Design review of an antibody Fv against a carrier domain-containing protein

The target was a carrier domain-containing protein from Actinomycetes, or possibly one domain of it: MTEIDQGGLSRAEVEKRVAAIWSDVLHMPQDRPDATFFELQGQSISAVRIITRIEDELGVVVDVGLIFEDPDLATFTAAVVAAAGQDAQAAKPA

The starting binder was an antibody Fv with these heavy and light variable domains: VH: QVQLVQSGAEVKKPGSSVKVSCKASGGSFSKALIHWVRQAPGQGLEWMGIIAPKYGIAYYNQRFKGRVTITADESTSTAYMELSSLRSEDTAVYYCARSDPKSKSGTALPVWGQGTLVTVSS VL: DIVMTQTPLSLSVTPGQPASISCRSSQSLLFRDGKNKLHWYLQKPGQSPQLLIYEASNRASGVPDRFSGSGSGTDFTLKISRVEAEDVGVYYCMQALKLPRTFGQGTKLEIK

Modelled complex:
């Protein structure tokens, strides 16, 4: 059981919530786990919804430009996890 | 082999709009990203926005406060940038540029249009 | 927005001598794929910008080997080993880690 001090969320919980947000916004079919943002017919408003929900629910800031790299869920999730680690380091007490 | 050819220079009055075209040739338009960058006289480069033409997905620099619209027409391999509510400060050369996210250059801009001078004067 | 700071803003060089241009970003540009999303462009007088260096250190097609790029994270350098007359123009760094894309202010290179 591993916990990261980022609002009490573990890495596994971040990954689970990212997958849920992504699947919900893009209506990801169960038989296409490697489908990319554009293959799922994501739009600018879909990108904003995903990013906003991640920030609101997880406290992690992710740049919308990542979407123009046309990520799949795994790639996007890894980027969110990486951003969460960078936010924790930047927030360290002086 | 890839080229971007822009529409010609324009003179506009304050408060009007301008629409600059950017026609692509020599490569796959549907896989490209088209960026718009402007340069006021004697000034540096300012990024305005990006479009993924196949999907019609665009993102704009918030500095333009909703005055910029970027569109694309796959059937003519042409991207467009429209800037509304023109002011004298919008006098600039407007460039389109292409990136190919799956290429070796990734997010870099190896191909630029020739630029379109837009002059806003009363 | 990521702020890009170039130094110097103007550079006057004797032909055949080296030149060095610095670009500093307000955030690390190193992406998780191990690549720095930092690109260099040259705008010769009266021309569109042209790509010189992509991802900090890779020369674009047709760029002479006297141009080299280095650096990682927040500090990047463009070097010209021997400046030639055709190198005159304004050099820009651009970050492509985040939207909006942002450029440095430019470094004007002139021949002395």
């Amino acid at each position: 059981m591993t916990e990261i001090d980022q609002g009490g969320l573990s890495r596994a919980e971040v990954e689970k919530r990212v997958a849920a947000i992504w699947s919900d916004v893009l209506h990801m079919p169960q038989d296409r786990p490697d489908a990319t943002f554009f293959e799922l017919q994501g739009q600018s408003i879909s990108a904003v919804r995903i990013i906003t929900r991640i920030e609101d629910e997880l406290g992690v800031v992710v740049d919308v430009g990542l979407i123009f790299e046309d990520p799949d869920l795994a790639t996007f999730t890894a980027a969110v996890v990486a951003a969460a680690g960078q936010d924790a380091q930047a927030a360290k007490p002086a | 082999q890839v080229q971007l050819v822009q529409s010609g220079a324009e003179v506009k009055k304050p408060g009007s709009s301008v629409k600059v075209s950017c026609k692509a040739s020599g490569g796959s338009f549907s896989k490209a990203l088209i960026h718009w960058v402007r340069q006021a006289p004697g000034q540096g480069l300012e990024w305005m926005g990006i479009i993924a033409p196949k999907y019609g997905i665009a993102y704009y620099n918030q500095r333009f406060k909703g005055r910029v619209t970027i569109t694309a027409d796959e059937s003519t391999s042409t991207a467009y940038m429209e800037l509304s509510s023109l002011r004298s400060e919008d006098t600039a050369v407007y460039y389109c540029a292409r990136s190919d996210p799956k290429s070796k250059s990734g997010t870099a801009l190896p191909v630029w249009g020739q630029g379109t001078l837009v002059t806003v004067s009363s | 927005d990521i702020v890009m700071t170039q130094t110097p803003l103007s550079l006057s060089v004797t032909p055949g001598q080296p030149a060095s241009i610095s670009c500093r970003s307000s955030q690390s540009l190193l992406f998780r794929d191990g690549k720095n999303k930092l690109h260099w462009y040259l705008q010769k007088p009266g021309q569109s910008p042209q790509l010189l260096i992509y991802e900090a250190s890779n020369r674009a097609s047709g760029v002479p080997d006297r141009f080299s790029g280095s650096g990682s994270g927040t500090d990047f350098t463009l070097k010209i080993s021997r400046v030639e007359a055709e190198d005159v123009g304004v050099y820009y760094c651009m970050q492509a880690l985040k939207l909006p894309r942002t450029f440095g202010q430019g470094t004007k290179l002139e021949i002395k």

The site on the target was mostly helical. It took in a stretch around F38, G42 and S44, a second from D63 to D70, and a small patch at A78 and A79. In the second stretch, hydrophobic residues such as L66, I67 and F68 lay between the acidic D63 and the acidic pair E69 and D70.

Binder residues are labelled heavy or light, and unlabelled residues belong to the target. Numbering runs sequentially along each chain. All structures and binding effects described here were predicted by computer, and none was measured in a laboratory.

The first step, heavy Y55L in CDR-H2, ranked about level with the start. It traded an aromatic ring and its hydroxyl for a smaller aliphatic side chain. Neither design could be placed reliably on the target, so there were no contacts to interpret, and the start was kept.

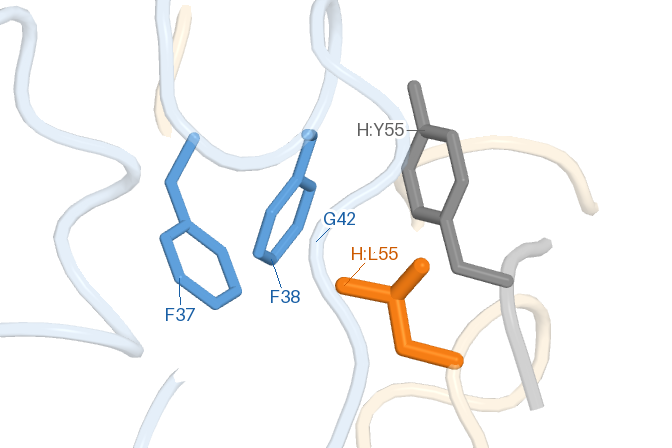
Heavy Y55L is shown with F37, F38 and G42, with the old side chain in gray, the new one in orange and target residues in blue. Here and below, any dashes link polar atoms that lie close in one sampled model; the text counts only contacts that most of the models share.

Heavy I50V, also in CDR-H2, scored below the start and was dropped. Valine keeps the branching of isoleucine but is one carbon smaller. A loss of packing was possible, although both binding modes were too uncertain to show it.

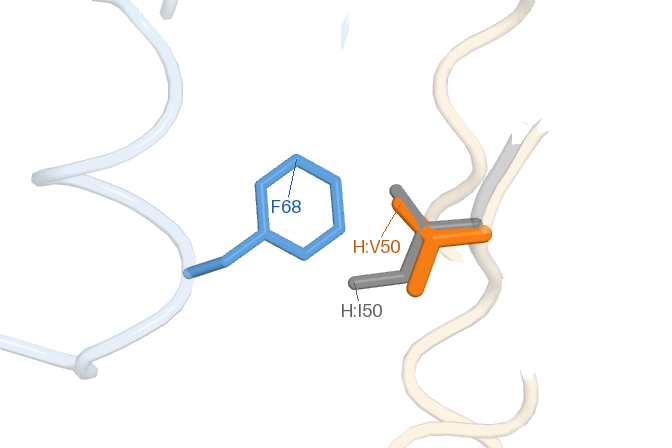
Heavy I50V is shown with target F68.

The next step, heavy I57M + heavy T107Y, ranked lower than the start. It put a flexible side chain into CDR-H2 and a large aromatic one into CDR-H3. With no dependable model of the complex and two changes at once, this step alone could not assign a cause, and the pair was set aside.

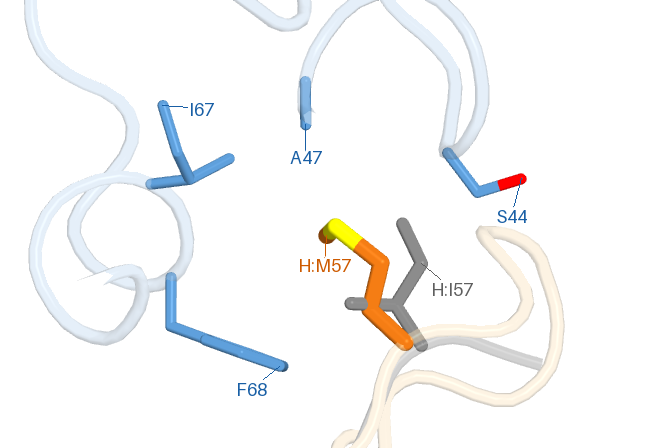
Heavy I57M is shown with target S44, A47, I67 and F68, with the old binder laid onto the new pose.

Heavy I57M alone gave stronger predicted binding and became the best design so far. The Fv now took up a well-defined position, with heavy M57 lying against F38, S44, I67 and F68. Methionine is unbranched and reaches farther than isoleucine, which probably let it fit between the two main stretches of the site. The result also pointed to heavy T107Y as the harmful half of the previous pair.

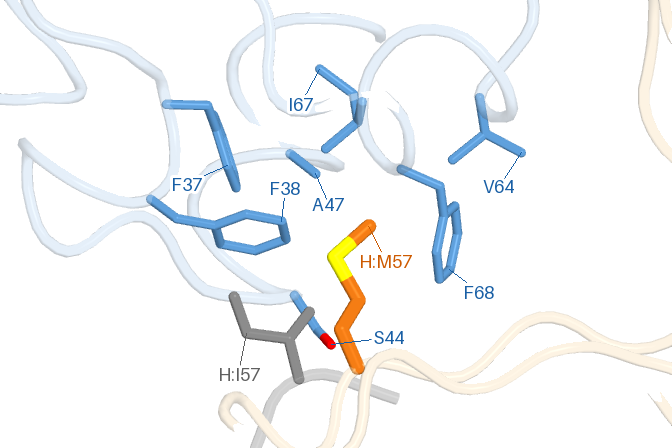
Heavy I57M is shown among target F38, S44, I67 and F68.

Light R101Y, in CDR-L3, scored below this new best and was not kept. The arginine had made only marginal contact with E69, yet with tyrosine the placement of the Fv became uncertain again. Opposite charges attract without tight packing, so the arginine may have contributed more near this acidic part of the target than its slight contact suggested.

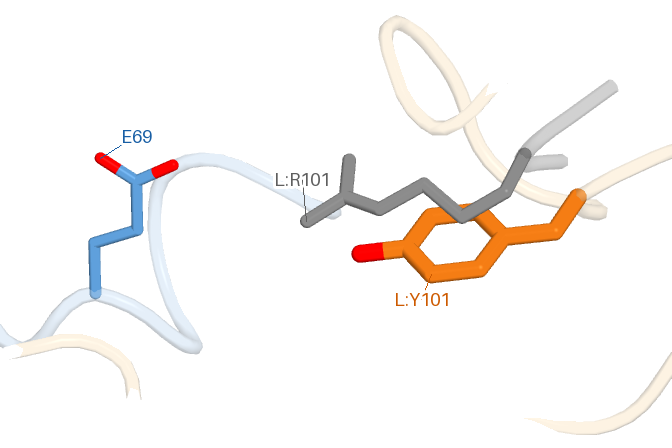
Light R101Y is shown with target E69.

Light K98R, in the same loop, left the ranking essentially unchanged. Lysine and arginine both rested against D63, and both carry a positive charge. The broader head of arginine evidently added nothing useful, and the lysine stayed.

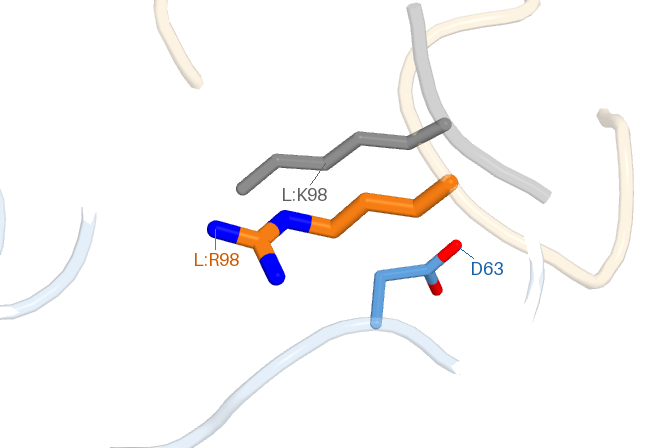
Light K98R is shown with target D63.

With heavy M57L + heavy K102E, predicted binding was far weaker, and neither mutation was carried forward. Before the change, heavy M57 had spanned F38, S44, I67 and F68, while heavy K102 in CDR-H3 had hydrogen bonded to the backbone of D70. Afterwards the model gave no trustworthy arrangement. Glutamate cannot donate a hydrogen bond as lysine does, and it would bring negative charge toward E69 and D70. Leucine may also have fitted poorly, and this step did not separate the two effects.

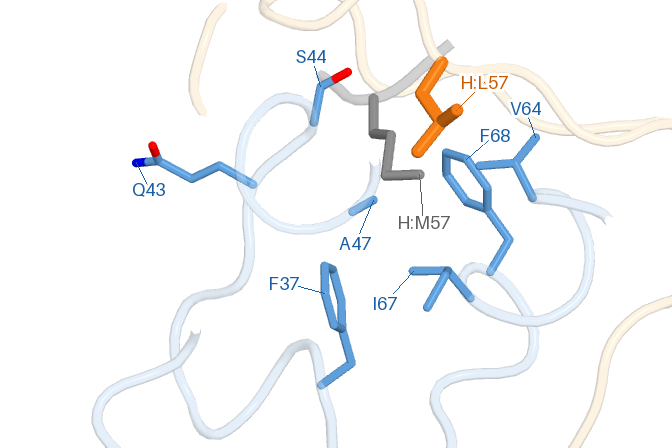
Heavy M57L is shown with target F37, S44, I67 and F68.

Heavy Y55N ranked higher and joined heavy I57M in the best design so far. The tyrosine had leaned on F38, whereas the asparagine formed a hydrogen bond to the backbone of G42 in a target loop. Elsewhere, heavy K54 came against F38 and light R101 formed a salt bridge with E69. Since leucine had made no difference here, though in the starting background, the polar amide seemed a likelier explanation than smaller size alone.

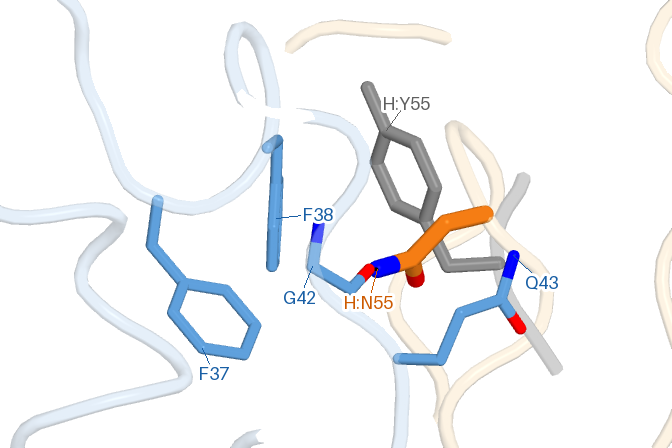
Heavy Y55N is shown with target F37, F38, G42 and Q43.

Heavy M57L, now made by itself, scored below the best design so far, and methionine was retained. Leucine still touched S44 and F68 but no longer met F38 or I67. The two side chains are similarly hydrophobic, so the difference probably came from shape and reach. The drop was smaller than for the earlier pair, suggesting that heavy K102E had done harm of its own, although the background had changed in between.

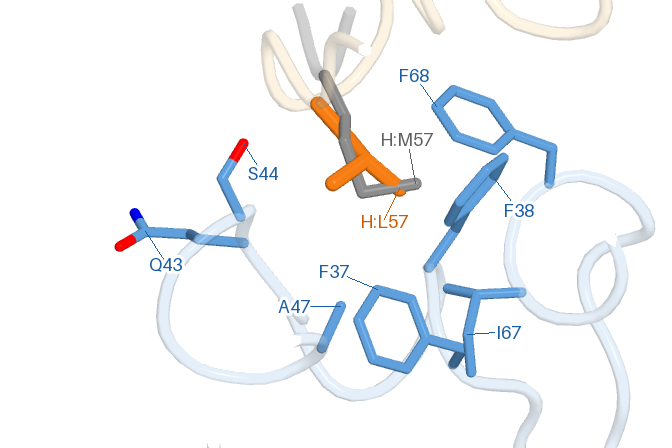
Heavy M57L is shown among target F38, S44, I67 and F68.

Heavy L33F, in CDR-H1, ranked far lower and was discarded. Leucine had contacted F68, and phenylalanine reached both F38 and F68. However, heavy A52 lost its contact with F68, and the salt bridge to E69 passed from light K37's neighbor in the interface, light R101, to light K37. The rigid ring may have gained its extra contact by pushing the surrounding interface out of place.

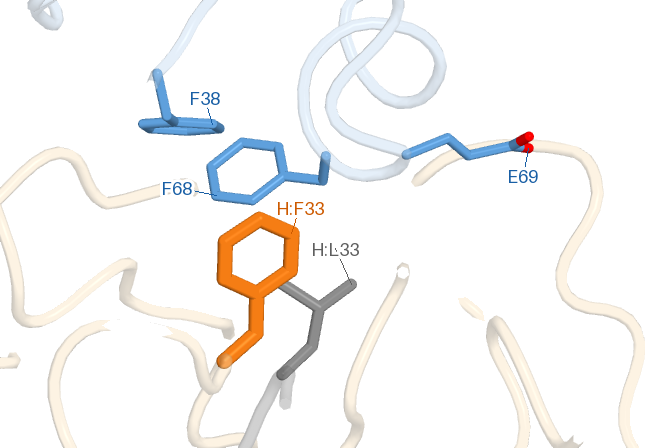
Heavy L33F is shown with target F38, F68 and E69.

Heavy M57I, a return to the starting residue, weakened predicted binding and was not adopted. Isoleucine kept S44 and F68 but touched F37 and Q43 in place of F38 and I67. Light R32 gained a contact with A79, while heavy K54 left F38, light L99 lost its backbone hydrogen bond to D63, and light R101 lost its salt bridge to E69. Both branched residues had now missed F38 and I67, which supported the idea that methionine helped seat the Fv by reaching them.

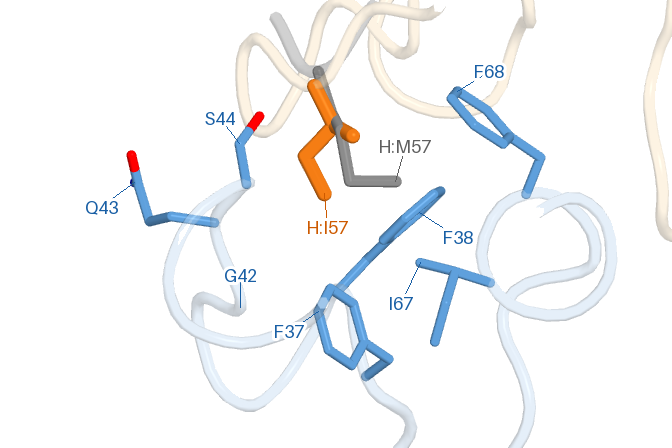
Heavy M57I is shown with target F37, F38, Q43, S44, I67 and F68.

Heavy L33R scored above the best design so far and was carried forward. Where leucine had touched only F68, arginine lay against F38 and F68 and hydrogen bonded to the F68 backbone. Its flexible carbon chain can run along aromatic rings while its tip donates to a carbonyl oxygen. That combination, perhaps helped by the acidic residues nearby, could explain why it was favored when phenylalanine, which touched the same rings, was not.

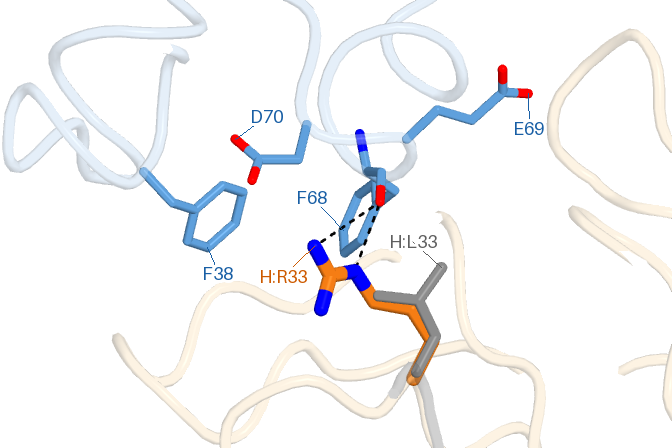
Heavy L33R is shown with target F38, F68, E69 and D70.

Heavy T107N + light R32S strengthened predicted binding, and both mutations were kept. In CDR-H3, asparagine preserved the contact that threonine had made with E69 and added a hydrogen bond to it. In CDR-L1, serine stayed against A78 while removing a positive charge that had sat close to the target's R11. Heavy K54 also gained a hydrogen bond to the backbone of F38. The new bonds and the relief of repulsion were both plausible causes, but neither mutation was tested alone.

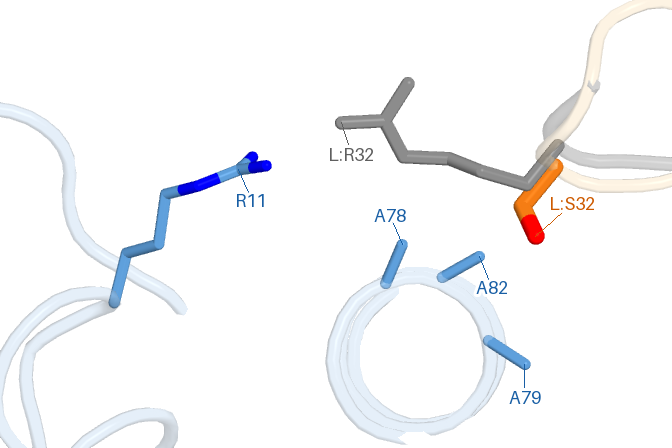
Light R32S is shown with target R11, A78, A79 and A82.

Light K98R, repeated in this background, ranked about the same as the best design so far. Either side chain again lay against D63, so the two basic residues appeared interchangeable here. Lysine remained in place.

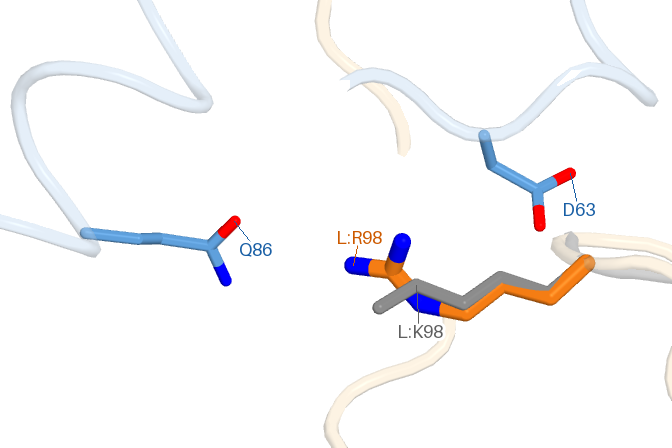
Light K98R is shown with target D63 and Q86.

Heavy R33F scored far below the best design so far and was rejected. Phenylalanine contacted F38, F68 and also D70, but it could not make the hydrogen bond to the F68 backbone. Heavy A52 came away from F68, heavy K54 lost its bond to the F38 backbone, and heavy K102 no longer packed against D70. Both steps that put phenylalanine here had cost the heavy A52 contact, consistent with a stiff ring disturbing its neighbors.

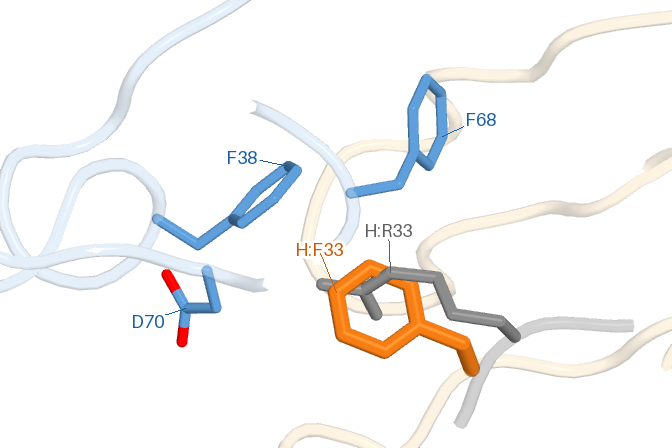
Heavy R33F is shown with target F38, F68 and D70.

The best design overall carried heavy L33R + heavy Y55N + heavy I57M + heavy T107N + light R32S. It ranked far higher than the start, and its interface was predicted with confidence. Its sequence was: VH: QVQLVQSGAEVKKPGSSVKVSCKASGGSFSKARIHWVRQAPGQGLEWMGIIAPKNGMAYYNQRFKGRVTITADESTSTAYMELSSLRSEDTAVYYCARSDPKSKSGNALPVWGQGTLVTVSS VL: DIVMTQTPLSLSVTPGQPASISCRSSQSLLFSDGKNKLHWYLQKPGQSPQLLIYEASNRASGVPDRFSGSGSGTDFTLKISRVEAEDVGVYYCMQALKLPRTFGQGTKLEIK

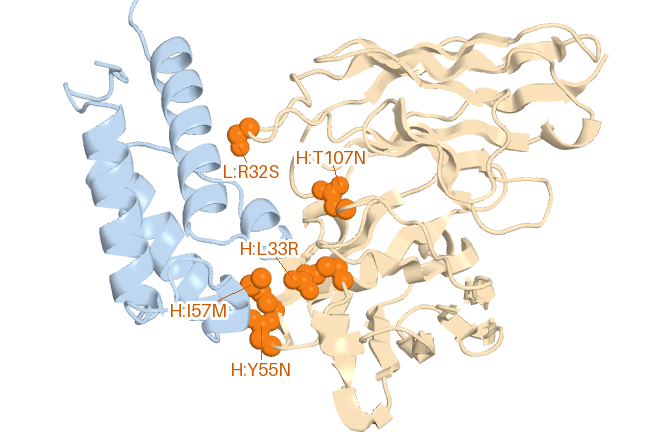
The whole final complex is shown with the target in pale blue, the binder in pale orange and the side chains that differ from the start as orange spheres.

Taken together, the predictions favored a binder that closely surrounded F38 and F68. Heavy R33, heavy A52 and heavy M57 touched both rings, and heavy I50, heavy Y59 and light L99 added to the cover on F68. Heavy position 57 did best with the long, unbranched methionine, and heavy position 33 with arginine, which could both pack and donate a hydrogen bond. To one side, light F31 supplied hydrophobic contact with L66 and A79.

Around that center, the predictions favored polar side chains that bonded to the target backbone: heavy K54 to F38, heavy N55 to G42 and heavy K102 to D70. The target's acidic residues were best met by positive charges and hydrogen bond donors, with light R101 and heavy N107 at E69, and with the light L99 backbone and either lysine or arginine at light position 98 at D63. Near R11, the best design had a small neutral residue at light position 32, although that choice and heavy N107 were supported only as a pair.

The predictions argued most strongly against phenylalanine at heavy position 33. They also disfavored leucine or isoleucine at heavy position 57, valine at heavy position 50 and tyrosine at light position 101, and, on less direct evidence, tyrosine at heavy position 107 and glutamate at heavy position 102. Despite the aromatic center of the site, every step that introduced an aromatic ring ranked lower. The modelled interface favored flexible packing and well-placed hydrogen bonds that left the neighboring contacts intact.